# A nanobody against an archaeal DUF5611 domain-containing protein

Target sequence: MQQYDIKRGLQENLEKEKLKATAQNVFGKADEKDGKLVISFGALKELKVWSEGKKLCVDTTMDTSVGNDIAAQTIKAYNTFLERVTGLTSKERGKKAQKAAKEGKL

Starting nanobody, numbered sequentially along the chain: QVQLAESGGGLVQPGGSLRLSCSASGGSGEIDLIGWYRQAPGKQRELVASIFLFLKTSTNYADSVKGRFTISRDNVEKRVYLEMNNLKPEDTAVYYCNAIEEDDQYWGQGTQVTVSS

Computed backbone of the complex, before any changes:
């Protein structure tokens, strides 16, 4: 599970209907299950999306057997979705995640 | 912008070994995918081996090279290696380094590997 901060002023992007609309726009389809959005796209066998507090939460299951072209499309779509919801680029999120996710590895 | 440079290709006898190296420079973000493709004359470019670094780290190999080839990465040096053992004539191809950074795909110039008796 990963959590992402939302840029100040963009918290409305976490509202359920807006979050679902963004997911549908980027991934083409988003189902709802147990209060979470559920998406399958490219190398993402399952992407669950929801909000807790003022953060975007995701849980991912990957299909690592896909070809590089499908992987590239998946990376682009995921980063597009996160940028539209959070207001932060992948580079900006990477700097923040480094601090939070560096427990014991790399 | 990421720049990729391959080295380590050459002529080798069947059963021999080679180590390919790819260096990545000039990038400003994180590499999410890096690996090796190859293209033999008259054939389509095919995936050989890759390291998927997006969300979860994993490796993938073409069935034809499993058990013979090993991909590895040096995060400090920003290098990727392809250790190629028990080489066969059908491994003859131009080998290309490939990377994805910040949603953009990058390719090296290619290095020739020739396996011939």
């Amino acid at each position: 599970m990963q959590q992402y901060d939302i840029k100040r002023g963009l918290q409305e992007n976490l509202e359920k209907e807006k979050l679902k609309a963004t997911a549908q726009n980027v991934f083409g389809k988003a189902d709802e299950k147990d209060g979470k959005l559920v998406i399958s796209f490219g190398a993402l066998k399952e992407l669950k999306v929801w909000s807790e507090g003022k953060k975007l939460c995701v849980d991912t299951t990957m299909d690592t057997s896909v070809g590089n072209d499908i992987a590239a499309q998946t990376i682009k779509a995921y980063n597009t979705f996160l940028e539209r919801v959070t207001g932060l680029t992948s580079k900006e999120r990477g700097k923040k995640a480094q601090k939070a996710a560096k427990e014991g590895k790399l | 912008q990421v720049q990729l440079a391959e080295s380590g290709g050459g002529l080798v006898q069947p059963g021999g070994s080679l180590r390919l190296s790819c260096s990545a420079s000039g990038g400003s973000g994180e590499i999410d995918l890096i690996g090796w493709y190859r293209q033999a004359p008259g054939k389509q470019r095919e995936l050989v081996a890759s390291i998927f670094l997006f969300l979860k780290t994993s490796t993938n190999y073409a069935d034809s090279v499993k058990g013979r080839f090993t991909i590895s990465r040096d995060n400090v040096e920003k290098r990727v290696y392809l250790e190629m053992n028990n080489l066969k004539p059908e491994d003859t191809a131009v080998y290309y380094c490939n990377a994805i950074e910040e949603d953009d795909q990058y390719w090296g110039q290619g290095t020739q590997v020739t396996v011939s008796s």

Nothing was measured in a laboratory: every structure was computed, and every effect was judged from the predicted interface.

## The CDR2 hydrophobic patch

The first variant, F52->P + D103->Q, came out far behind the starting design in the prediction. In the binder's CDR2, F52 had rested against target M62, T64 and A71, while D103 in CDR3 had touched target K76 and hydrogen-bonded to N79. The variant could not be placed reliably on the target. Proline removed an aromatic ring and may have distorted the backbone, but neither swap could be blamed alone.

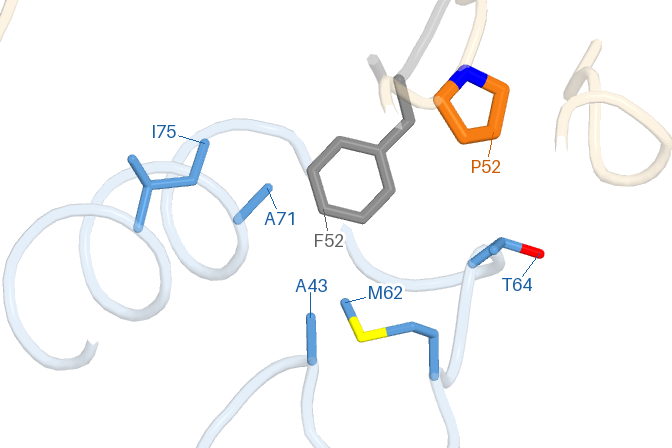
F52->P laid onto the earlier pose near target M62, T64 and A71, with the old side chain gray, the new one orange and target residues blue. Throughout, dashed lines are the polar contacts of just the one model drawn; the text follows the consensus of the predictions, so the two can differ.

With E30->D + F54->I, predicted binding was weaker than for the start. Binder E30 had only grazed target Q98, whereas the ring of F54 had lain against target M62, I75 and Y78. Losing that ring seemed the likelier cause, although the swaps came together and their new contacts were uncertain.

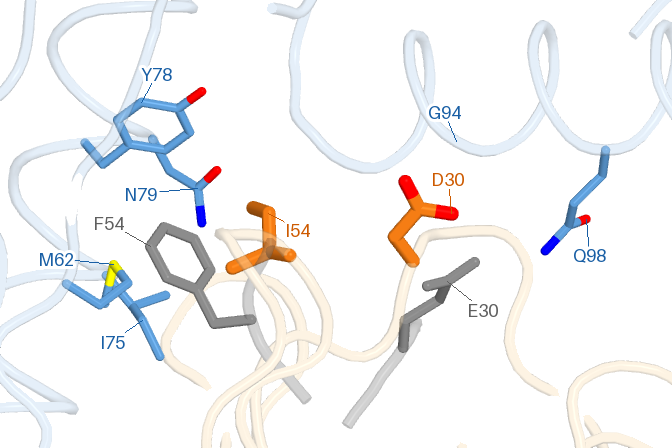
F54->I and E30->D, with target M62, I75, Y78 and Q98.

F52->V + L55->Y was predicted to be very harmful, and the starting design remained the current lead. Valine shortened the binder side chain that had spanned target M62, T64 and A71, and tyrosine added a bulky ring where leucine had met target T60 and Y78. No dependable complex emerged to show whether a gap, crowding or both were responsible.

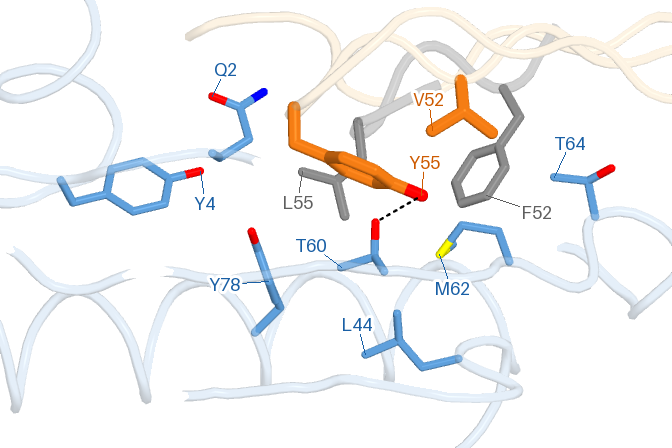
L55->Y and F52->V, with target T60, M62, T64 and Y78.

## CDR3 and the target helix

D103->W made predicted binding much stronger and became the current lead. The binder's aspartate had touched target K76 and hydrogen-bonded to N79, whereas tryptophan lay along I75, K76 and N79 of that helix. Binder I100 and Q105 also gained contact with target N68, the latter with a hydrogen bond, while binder E102 lost its bond to target S90. The broad indole ring probably covered this surface better than a small carboxylate, even with a lysine nearby.

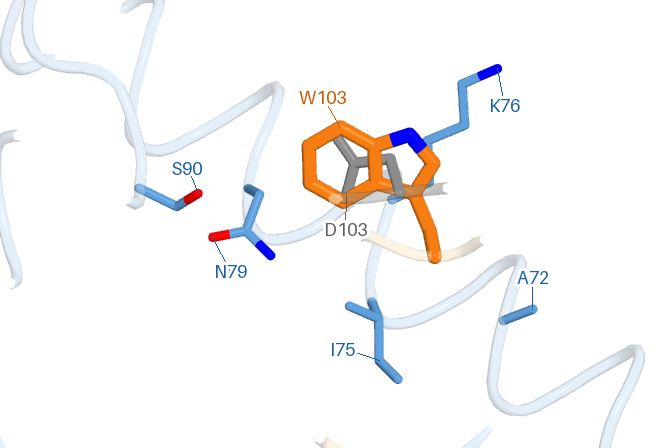
D103->W, with target I75, K76 and N79.

## CDR2 and the surrounding contacts

Against the new lead, L55->T + E102->R fell far behind in the prediction. Binder L55 had been nestled against target T60, M62 and Y78. Threonine hydrogen-bonded to T60 but no longer reached M62, which binder F52 also lost. Meanwhile, arginine put a positive charge near target K91, which the glutamate had only brushed. Poorer hydrophobic packing and charge repulsion may both have contributed.

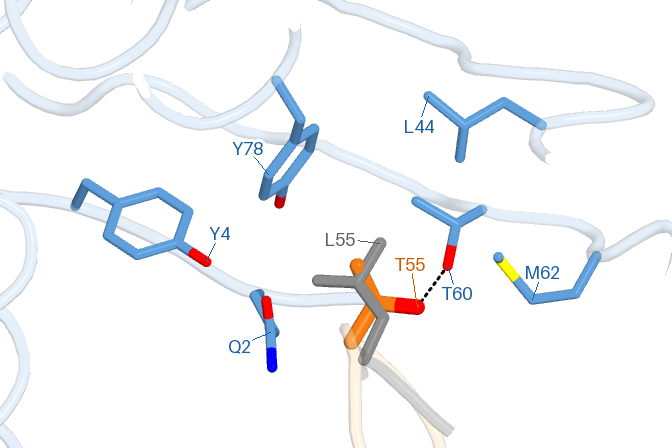
L55->T, with target T60, M62 and Y78.

For D32->N + N98->R, predicted binding was much weaker. Binder D32 had leaned on target I75, and binder N98 had formed a hydrogen bond with target N68. A long, charged arginine may have fitted poorly where two short amides had paired, but the variant's position on the target was too uncertain to confirm this or to clear the other swap.

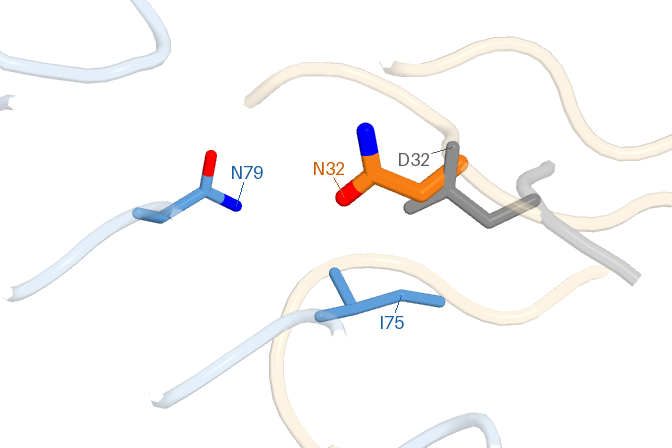
D32->N, with target I75 and N79.

The single swap L55->M was predicted to be very harmful. Leucine's contacts with target T60, M62 and Y78 gave way to an arrangement that could not be modelled with confidence. Methionine is also hydrophobic and similar in size, but it is unbranched and more flexible, which suggested that this site depended on shape as well as hydrophobicity.

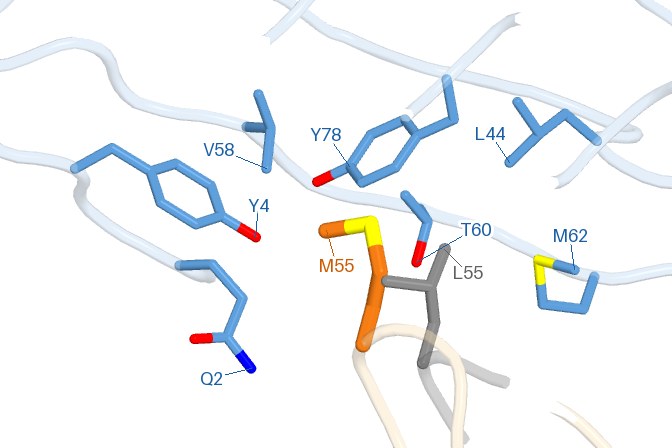
L55->M, with target L44, T60, M62 and Y78.

D32->V + S58->H came out far behind the current lead in the prediction. Valine still touched target I75 and histidine still touched target T64, as their predecessors had, and binder E102 even regained its hydrogen bond to target S90. The contacts did not explain the loss.

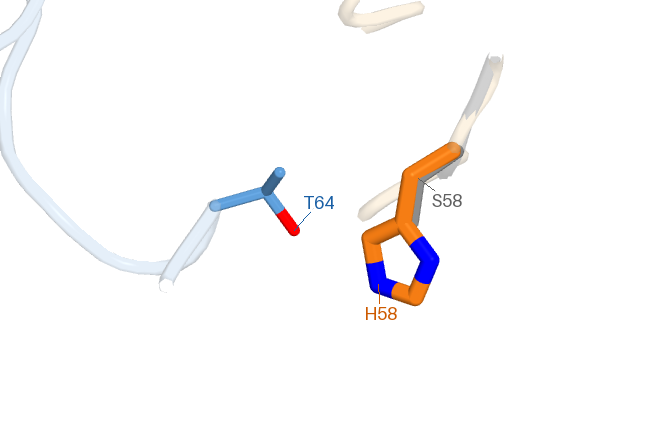
S58->H, with target T64.

After L55->A, predicted binding was far weaker. Alanine stayed against target T60 and Y78 and made a backbone hydrogen bond to Q2, but lost M62. Neighbouring contacts shifted too: binder K56 lost its bond to the backbone of target T60, and binder S58 moved from target T64 to M62. A methyl group was apparently too small to stand in for leucine.

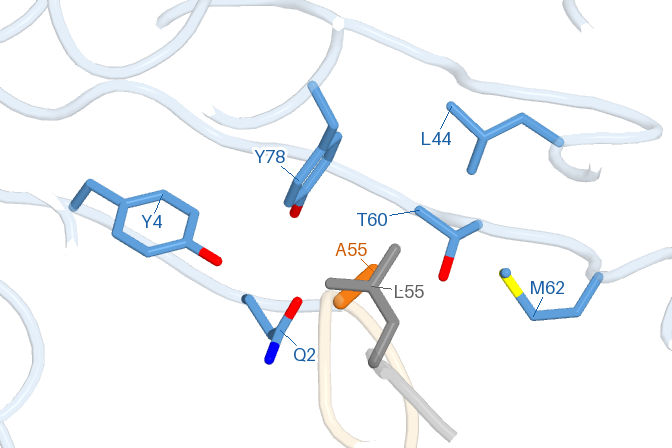
L55->A, with target Q2, T60, M62 and Y78.

The pair L33->F + L55->F was predicted to be harmful. At binder position 33, a faint contact with target A71 grew into packing against N68 and A71. At position 55, phenylalanine kept target T60, M62 and Y78 and added Q2 and L44. However, binder S58 lost target T64, and binder I100 lost target N68. The larger rings may have gained their local contacts at the expense of the fit elsewhere.

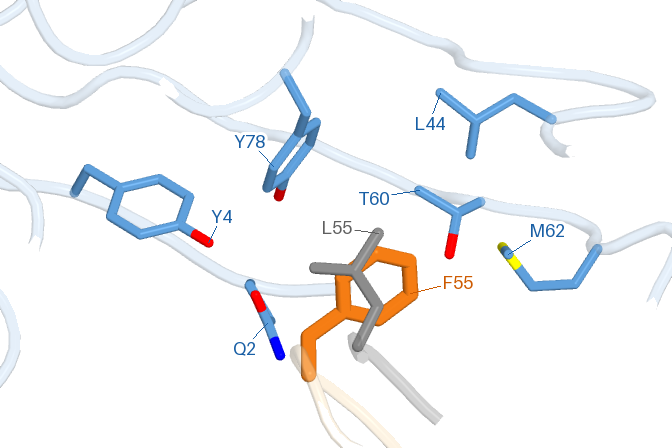
L55->F, with target Q2, L44, T60, M62 and Y78.

L55->W + W103->I left predicted binding much weaker. It put the largest side chain where leucine had fitted target T60, M62 and Y78, and removed the indole that had covered target I75, K76 and N79. The new contacts could not be established. Earlier variants made either swap a plausible cause.

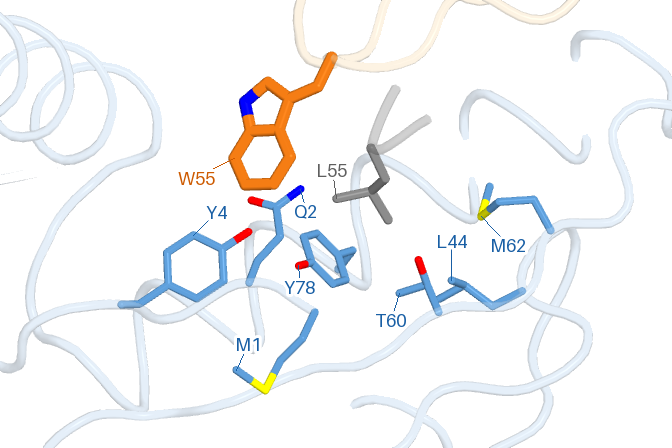
L55->W laid onto the earlier pose, with target Y4, T60, M62 and Y78.

With L55->G, the design dropped far behind in the prediction. Glycine only skimmed target Q2, T60 and Y78, and leucine's contact with M62 was gone. Binder K56, S58 and I100 lost contacts as well. New ones in CDR1, from S28 to target K91 and from E30 to target G94, evidently did not make up for the missing side chain.

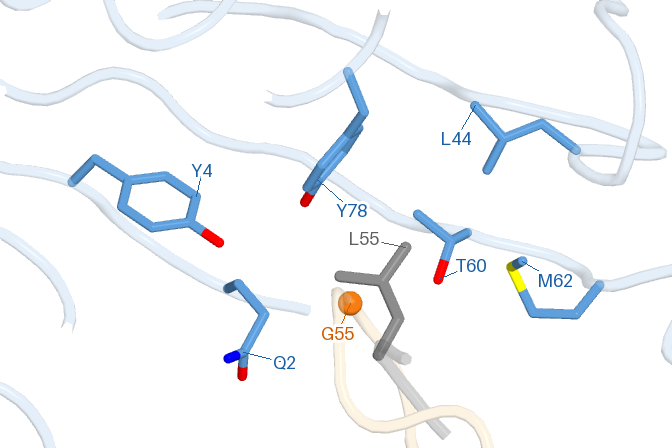
L55->G, with target Q2, T60, M62 and Y78.

## Polar contacts around target T64, N68 and K91

S28->D + S58->D was predicted to be helpful, and both swaps joined W103 in the current lead. Binder S28 had scarcely reached target K91, but aspartate formed a salt bridge with it. Binder D58 kept serine's contact with target T64 and added a hydrogen bond. These gains seemed to outweigh the loss of binder F52's contact with target A71 and binder K56's bond to target T60, although neither aspartate was added alone.

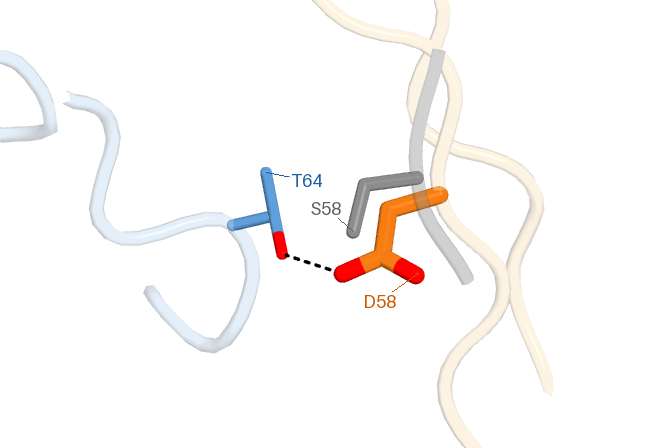
S58->D, with target T64.

D58->G + Q105->L was predicted to be harmless but no help, so the current lead stood. Glycine gave up the hydrogen bond to target T64, and leucine gave up those to target N68 and D69 while still touching N68. Binder F52 and N60 gained contacts with target A43 and S65, respectively. Either the lost bonds mattered little or the new packing offset them.

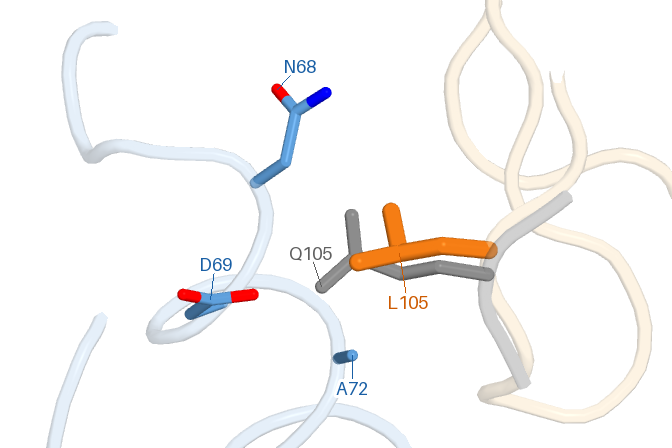
Q105->L, with target N68, D69 and A72.

## Aliphatic side chains facing target M62 and I75

L55->I gave much weaker predicted binding than the current lead. Isoleucine retained target T60 and Y78 and made a backbone hydrogen bond to Q2, but lost M62. Binder K56 also left target M62, and binder D58 lost its bond to target T64. Since the two side chains are isomers, moving the branch closer to the backbone was apparently enough to spoil the fit.

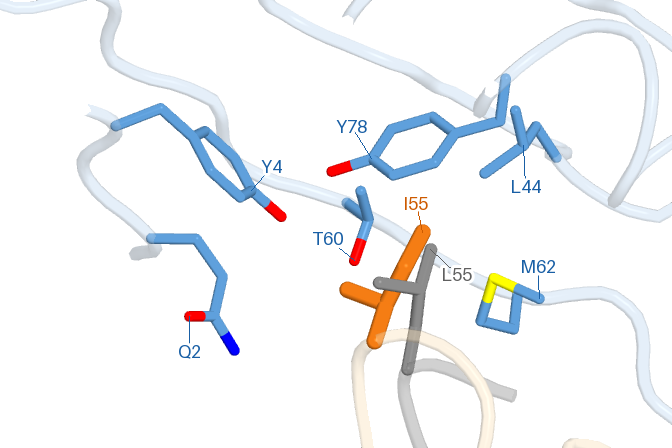
L55->I, with target Q2, T60, M62 and Y78.

D32->L + I100->V came out ahead in the prediction and became the current lead. Leucine kept the aspartate's contact with target I75, giving that hydrophobic residue an uncharged partner. Valine held target N68 and A72 but no longer reached A71 or I75, and binder W103 also left I75. Binder L33, Y37 and N98 all gained contacts with target N68. The pair may have let the helix settle differently against the binder, but the share of each swap was unknown.

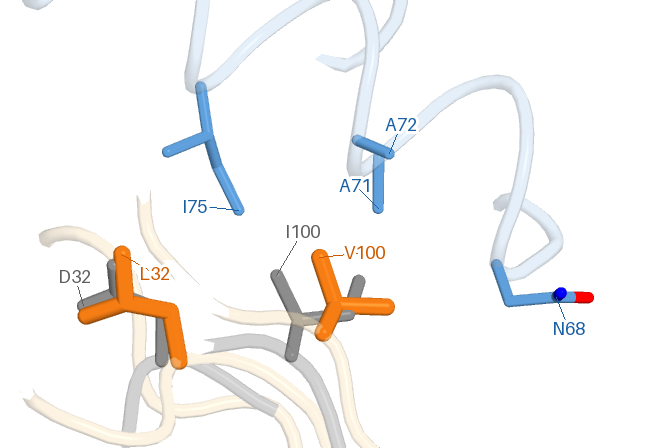
I100->V and D32->L, with target N68, A71, A72 and I75.

## The interface as a whole

The best design carried S28->D + D32->L + S58->D + I100->V + D103->W. Its predicted binding was much stronger than that of the start, and its interface was modelled with confidence.

Final sequence: QVQLAESGGGLVQPGGSLRLSCSASGGDGEILLIGWYRQAPGKQRELVASIFLFLKTDTNYADSVKGRFTISRDNVEKRVYLEMNNLKPEDTAVYYCNAVEEWDQYWGQGTQVTVSS

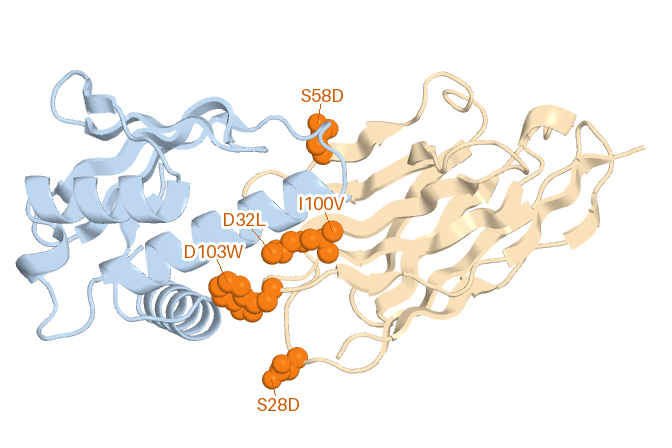
The whole final complex, with the target pale blue, the binder pale orange and side chains that differ from the start as orange spheres.

The predictions favored a closely fitted hydrophobic CDR2 over target T60, M62 and Y78. Leucine at binder position 55 was the clearest preference: methionine, alanine, glycine and isoleucine were each predicted to be very harmful, and paired swaps introducing threonine or an aromatic residue also fell behind. The binder's F52 and F54 rings appeared worth keeping, although they were only changed alongside other residues.

Along the target helix, the predictions favored tryptophan at binder position 103, against target K76 and N79, the only gain traced to a single swap. Two pairs were also preferred: aliphatic L32 with V100, facing target I75 and A72, and acidic D28 with D58, facing target K91 and T64. Binder Y37, N98 and Q105 surrounded target N68, though the hydrogen bonds of Q105 and D58 could be traded away together.

The changes to avoid, on these predictions, were any reshaping of binder L55 and, less certainly, removing the CDR2 rings or placing arginine beside target K91 or N68. Extra contacts alone did not ensure stronger predicted binding, and side-chain shape around target M62 appeared to matter more.